Interface swaps in a nanobody against a DUF5615 domain-containing protein

The target was a DUF5615 domain-containing protein.

Target sequence: MRFLVDAQLPPALARYLSSAGHQAEHVYDIGLAAASDRIIWNYAVSNHAAIFTKDEDFVSMVGTSADAPPIVWVRVGNIGKQALLTWIEPMMARIISEIEAGEKLIEIT

Starting nanobody, numbered sequentially along the chain: QVQLVESGGGMVQPGGSLRLSCAASGFDFGFYAMAWVRRAPGKGPEWVSTIWAFAGVTYYADSVKGRFTISRDNAKNTLYLQMNSLKPEDTALYYCARVGRVGTYWSVSNLGYWGQGTQVTVSS

Folding the sequences together gives this model.
């Protein structure tokens, strides 16, 4: 599966997703770290990528678009990179299953 | 290049114990879930155990639960399998494997790179 990791989430998440058998990029890897949400959204649509983000603006955009990419909305407070990866790793099978079932918004709390 | 080198196999009596080691190199070991797989004489590969990269959660085939313990030391790039209460049916070539794809259940289909294996023989 293809993923794009937004700027509020660490690059290590993209590296983890790649180690888990996916094609993953962080916005830093592709020069979009300062890009608008619309630019990031359009890149994800064009590349058939799901977006990992903490930003609720992408959540709002899902409701207004017929061609929305899947959005994985990470609703976790201030935690370090290692704690984030420890928390996300056991959820990945469910996240993938929901995306494959056609869900456009996967909220993780 | 990915390398996985197993060691610690040998011959042991029923009820005995062995500790297998797997030295990993050529990749970022701490980012990968790791597994043990075995191949008994005349049989196909059987998934034995998996350990996640970050969460520390472990999984076991029913045939080894309560007797085998998977662990890892990320500082040493090493995977371990402690095997206790060994039975003749545990006789097999044991492989260290890197998980290639995470799914909803564990099987040999989740695994990417394999080592060459270390022989475990349990007999009187």

All structures were computer models, and all effects on binding were predicted from them rather than measured.

1. If W52M+A55V were made in CDR2 of the starting nanobody, the first parent, binding would be expected to suffer. In the parent, Trp52 rested against the target's Glu89 and Pro90, while Ala55 touched Pro90 and made a backbone hydrogen bond with Glu89. The mutant could not be placed reliably on the target, and neither swap could be blamed alone. The parent was kept.

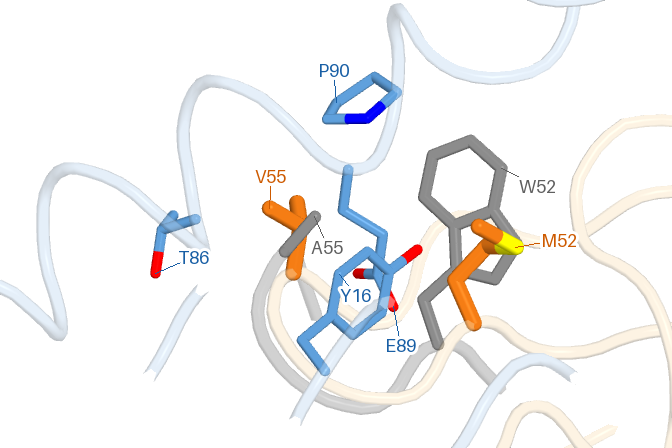
W52M+A55V is shown near target Tyr16, Thr86, Glu89 and Pro90, with old side chains gray, new ones orange and target residues blue. Dashes in these pictures mark polar contacts in a single prediction; the discussion ignores those that don't recur across predictions.

2. The predicted affinity conferred by F54Y trailed that of the parent. Phe54 of CDR2 nestled among the target's helical residues Tyr16, Leu85, Thr86 and Glu89, with a backbone hydrogen bond to Glu89. Tyrosine adds only a hydroxyl, which may have been hard to accommodate in this partly nonpolar site, but the model was too uncertain to show it. The swap was dropped.

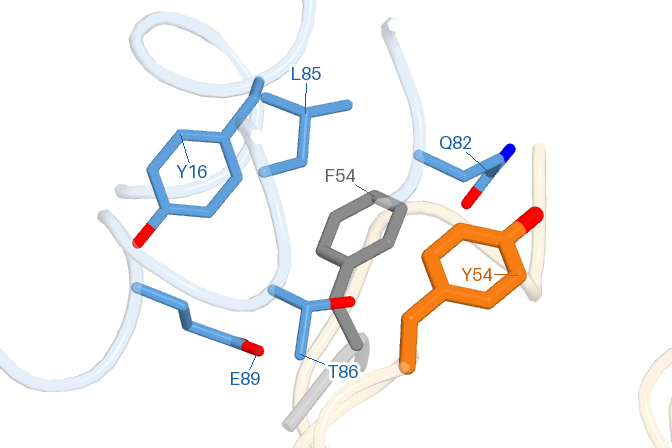
F54Y is laid onto the parent's pose beside target Tyr16, Gln82, Leu85, Thr86 and Glu89.

3. With W52N, the modelled complex seemed more loosely bound. A small polar amide replaced the broad ring that had covered target Glu89 and Pro90, and no dependable binding arrangement emerged. Aromatic faces stack well against proline, so losing the ring was a plausible cause. Trp52 stayed.

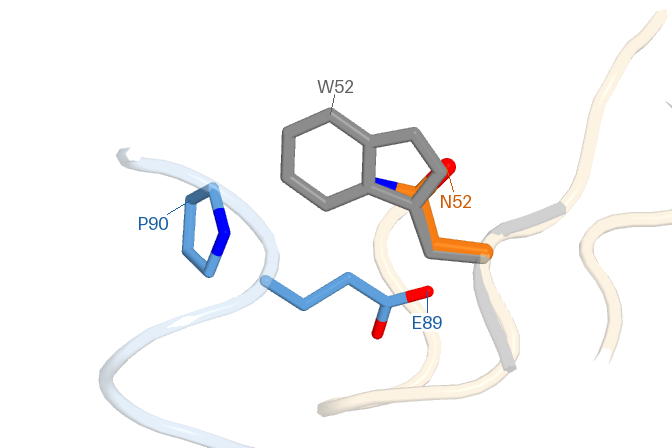
W52N is overlaid on the parent's pose next to target Glu89 and Pro90.

4. According to the prediction, the R101Y mutant bound the target better than the parent. Arg101 of CDR3 had only grazed target Ala20, whereas Tyr101 lay against Gly21 and His22 in the adjoining target loop. The nanobody's Val102 also gained contact with Ala20, including a hydrogen bond between their backbones. The flat ring probably seated this stretch of CDR3 better than the flexible, charged arginine had. This mutant became the parent.

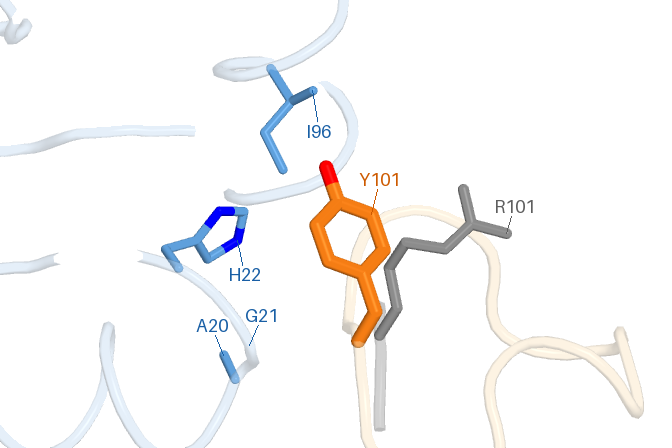
R101Y is shown with target Ala20, Gly21, His22 and Ile96.

5. If G100T were added, binding would be expected to improve. Gly100 of CDR3 had made only glancing contact with target Ala20 and Gly21, and Thr100 merely brushed those residues and Ser19, so the contacts did not explain the gain. Threonine allows fewer backbone conformations than glycine and may have steadied the loop. The swap was carried forward with R101Y.

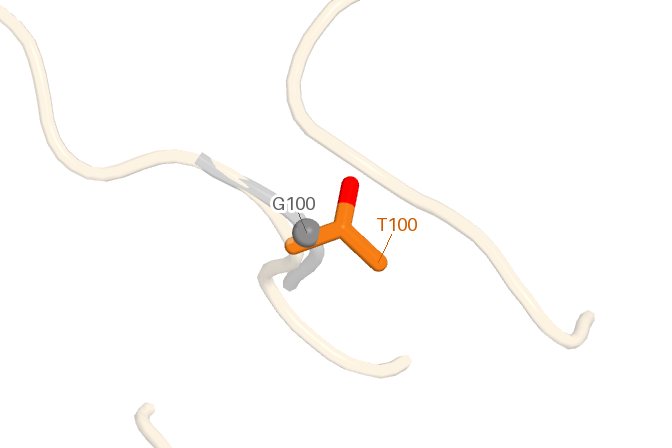
G100T is shown with no target residue near enough to be drawn.

6. The computed affinity conferred by F54W fell short of the parent's. Trp54 met the same target residues as Phe54 did in this parent, namely Tyr16, Gln82, Leu85, Thr86 and Glu89, and kept the backbone hydrogen bond with Glu89. However, the nanobody's Phe31 lost its backbone hydrogen bond with target Ser19. The larger ring may have nudged nearby CDR1 out of place, and Phe54 was retained.

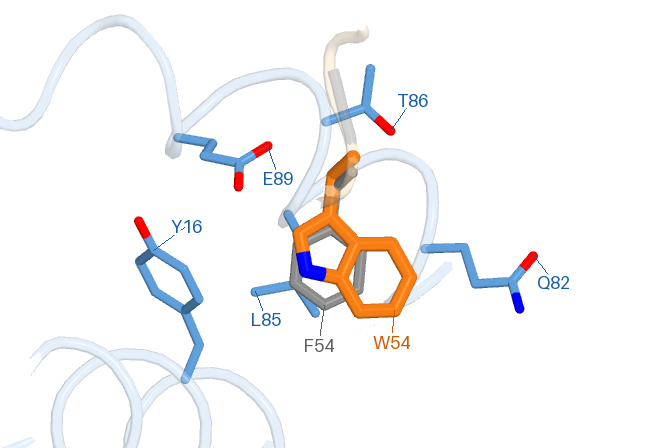
F54W is shown among target Tyr16, Gln82, Leu85, Thr86 and Glu89.

7. With F31D, the complex was predicted to be more loosely bound. Phe31 of CDR1 had leaned on target Arg15 and Tyr16 and formed a backbone hydrogen bond with Ser19. Asp31 scarcely reached Ser19, and the salt bridge from the nanobody's Asp28 to Arg15 also disappeared. Even near an arginine, a negative charge was apparently no substitute for a broad nonpolar surface. The parent was unchanged.

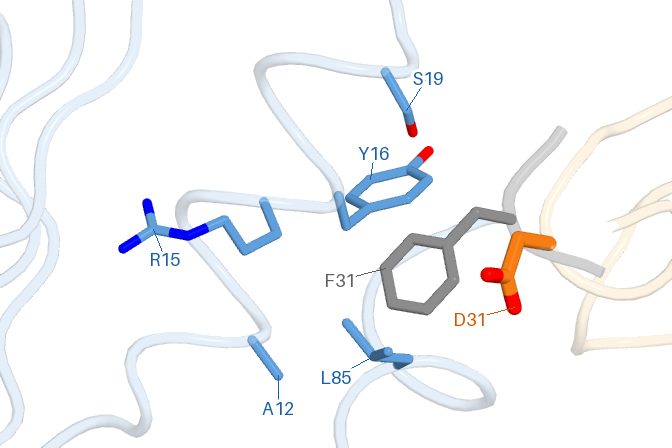
F31D is shown beside target Ala12, Arg15, Tyr16, Ser19 and Leu85.

8. According to the prediction, the A53M mutant bound far worse than the parent. Ala53 had been part of a run of CDR2 residues making backbone hydrogen bonds with target Glu89. The mutant gave no trustworthy model of the complex, but such a close approach probably left little room for a long side chain. Alanine was kept.

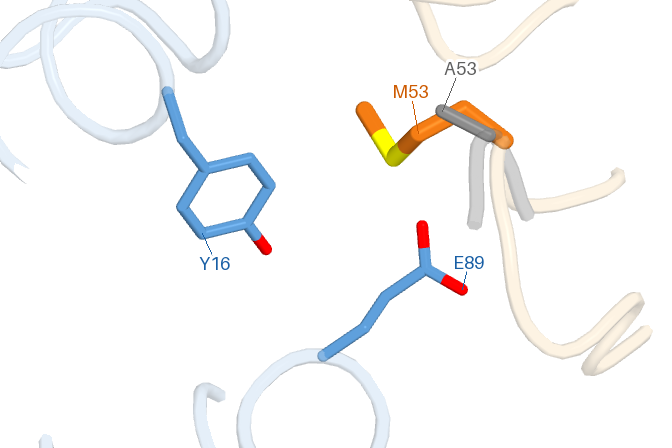
A53M is shown with target Tyr16 and Glu89.

9. If F31A were made, binding would be expected to weaken greatly. Ala31 lost the ring's contacts with target Arg15 and Tyr16, kept only a faint touch on Ser19, and left the nanobody's Asp28 without its salt bridge to Arg15. This again suggested that bulk at position 31 supported the surrounding CDR1 contacts, although the contacts did not reveal why alanine fared worse than aspartate. The swap was discarded.

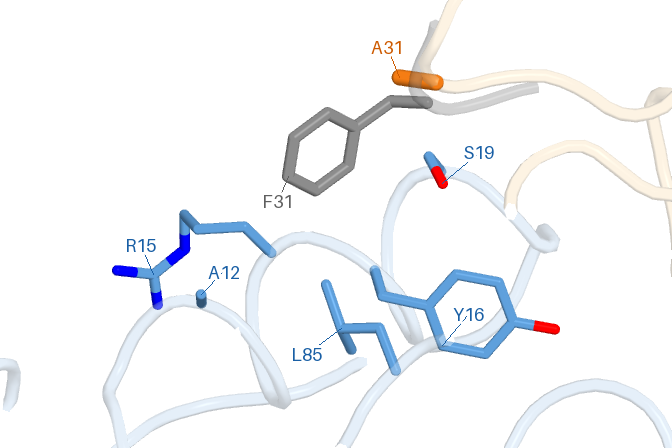
F31A is shown near target Ala12, Arg15, Tyr16, Ser19 and Leu85.

10. The predicted affinity conferred by V102I was below that of the parent. Like valine, Ile102 in CDR3 sat against target Ala20, bonded with it backbone to backbone, and made a backbone hydrogen bond with His22. These unchanged contacts offered no explanation for the cost of an extra carbon. Val102 remained.

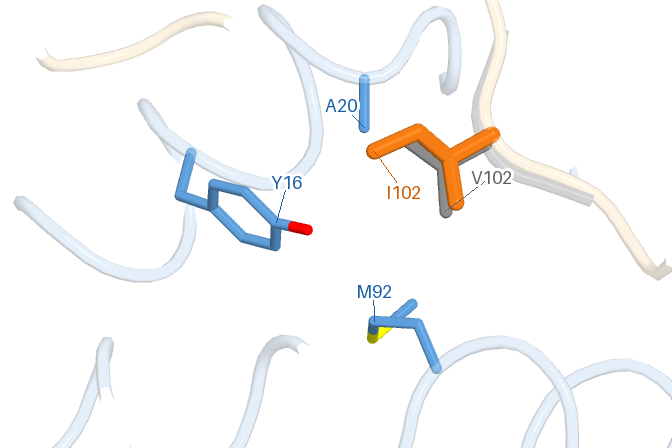
V102I is shown with target Tyr16, Ala20 and Met92.

11. With T104L, the modelled complex seemed less tightly bound. Thr104 of CDR3 had rested on Ile96 and Ser97 of a target helix, but Leu104 kept only Ser97. Although leucine is more hydrophobic, it lost the hydrophobic partner, which suggested that threonine's compact shape fitted this spot better. The parent was kept.

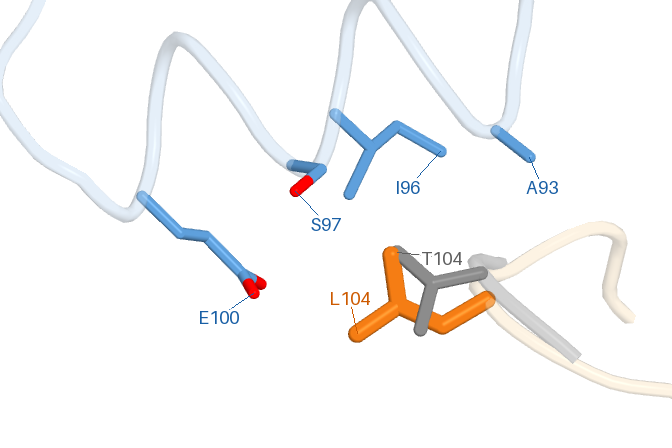
T104L is shown alongside target Ala93, Ile96, Ser97 and Glu100.

12. The F31M+Y32N mutant was predicted to bind worse than the parent. Met31 preserved the contact with target Tyr16 and the backbone hydrogen bond with Ser19 but let go of Arg15, which also lost its salt bridge with the nanobody's Asp28. Asn32 only skimmed Ser19, where Tyr32 had made fuller contact. Removing either ring could have accounted for the loss, and neither swap was kept.

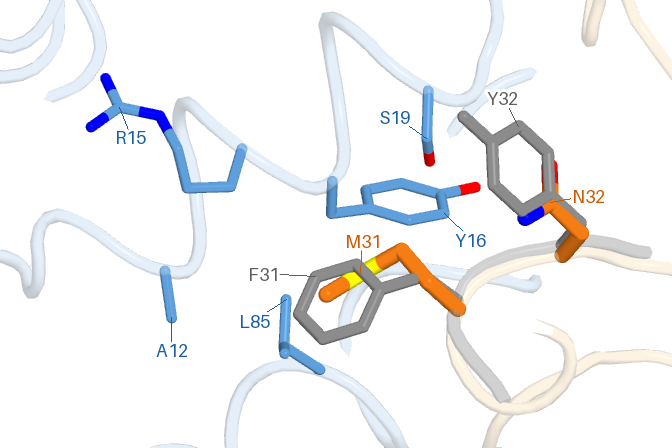
F31M+Y32N is shown with target Ala12, Arg15, Tyr16, Ser19 and Leu85.

13. If W52F+A55S were introduced, binding would be expected to strengthen. Phe52 covered target Glu89 and Pro90 as tryptophan had. Ser55 kept alanine's contact with Pro90 and backbone hydrogen bond with Glu89, while reaching Thr86 and adding a side-chain hydrogen bond to Glu89. A small hydroxyl donor suits a carboxylate and may have supplied the gain, but neither swap was tested alone. Both entered the parent.

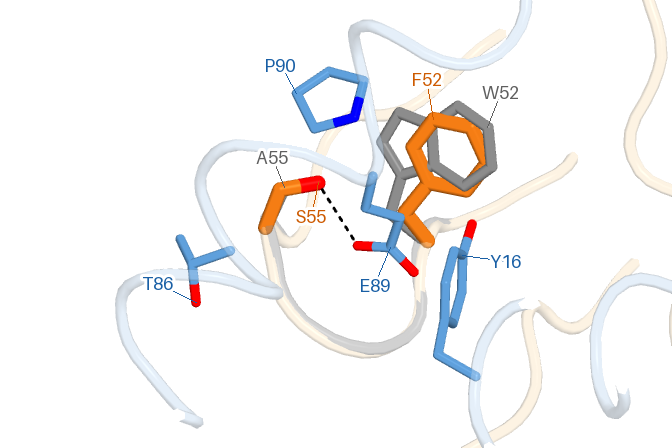
W52F+A55S is shown beside target Tyr16, Thr86, Glu89 and Pro90.

14. The computed affinity conferred by F52K+F54Y lagged far behind the parent's. Phe52 had covered target Glu89 and Pro90, and Phe54 had filled the neighboring site by Tyr16 and Leu85. Lysine could in principle pair with Glu89, yet the mutant's placement on the target was unresolved. It combined the loss of a ring at position 52 with a swap already unfavorable alone, so both may have contributed. Both phenylalanines stayed.

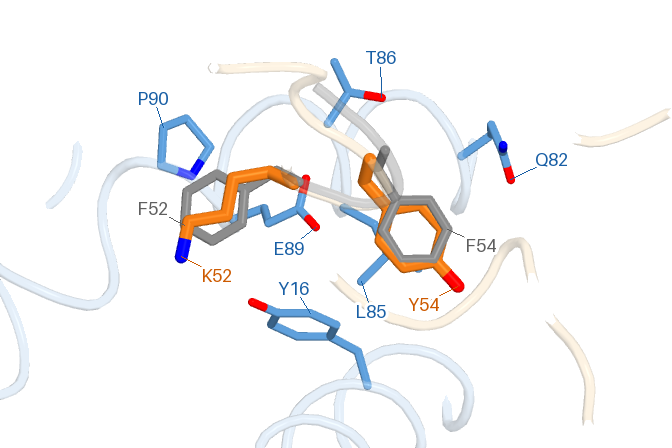
F52K+F54Y is laid onto the parent's pose with target Tyr16, Gln82, Leu85, Thr86, Glu89 and Pro90.

15. With V102L, the predicted complex seemed more weakly held. Leu102 maintained valine's packing and backbone pairing with target Ala20 but lost the backbone hydrogen bond with His22. Together with the isoleucine result, this suggested that the position had little tolerance for an aliphatic side chain larger than valine. The swap was dropped.

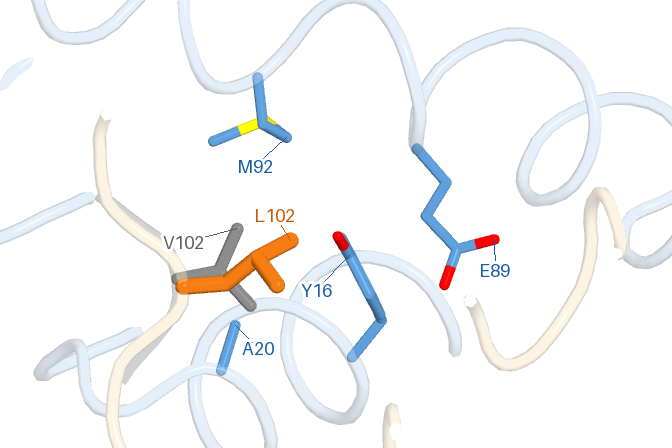
V102L is shown near target Tyr16, Ala20, Glu89 and Met92.

16. According to the prediction, the F31W mutant bound better than the parent. Phe31 had contacted target Arg15 and Tyr16, though in this parent it lacked the backbone hydrogen bond with Ser19. Trp31 kept those contacts, restored the bond and extended to Ala12 and Leu85. The larger ring probably covered more nonpolar helical surface, consistent with the losses seen for smaller residues here. The swap was kept.

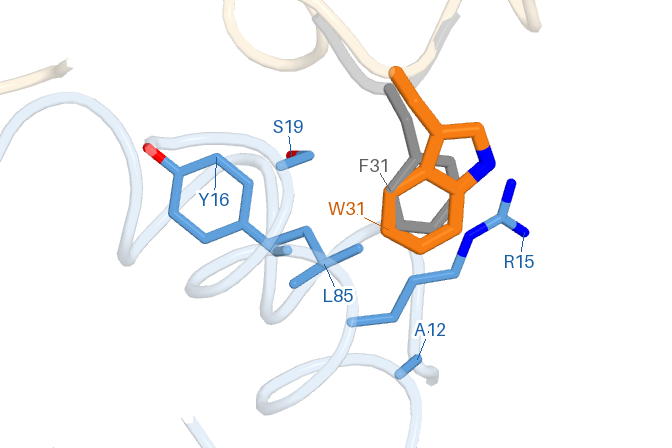
F31W is shown among target Ala12, Arg15, Tyr16, Ser19 and Leu85.

The best design overall carried F31W+W52F+A55S+G100T+R101Y. It had a confidently modelled interface and was predicted to bind far better than the starting nanobody.

Final sequence: QVQLVESGGGMVQPGGSLRLSCAASGFDFGWYAMAWVRRAPGKGPEWVSTIFAFSGVTYYADSVKGRFTISRDNAKNTLYLQMNSLKPEDTALYYCARVTYVGTYWSVSNLGYWGQGTQVTVSS

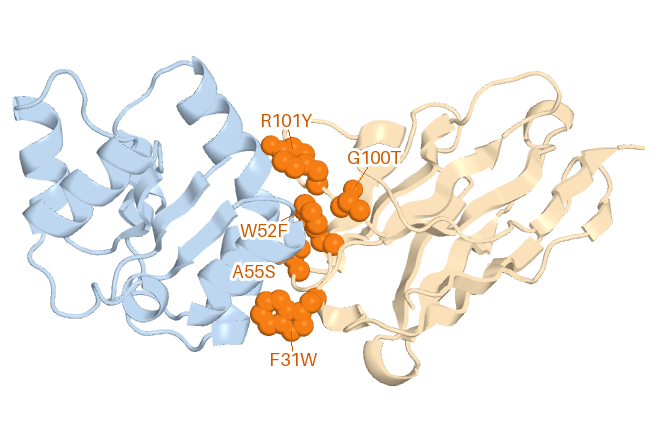
The whole final complex is shown with the target pale blue, the nanobody pale orange and the side chains that differ from the start as orange spheres.

Against this target, the predictions favored aromatic side chains interspersed with small residues that allowed close hydrogen bonding. In CDR1, they preferred tryptophan at position 31, spanning target Ala12, Arg15, Tyr16 and Leu85, accompanied by Asp28 paired with target Arg15 and Tyr32 against target Ser19. In CDR2, the favored combination was phenylalanine at 52 over target Pro90, phenylalanine at 54 by target Tyr16 and Leu85, and small Ala53 and Ser55 hydrogen-bonded to target Glu89. In CDR3, it was threonine at 100, tyrosine at 101 against target Gly21 and His22, valine at 102 beside target Ala20, and threonine at 104 on target Ala93, Ile96 and Ser97.

The predictions argued against giving up the ring at nanobody position 31 or 52, even for a charge that looked complementary. They also disfavored the larger side chains tried at 53, 54, 102 and 104, where the existing residues seemed to fit the available space.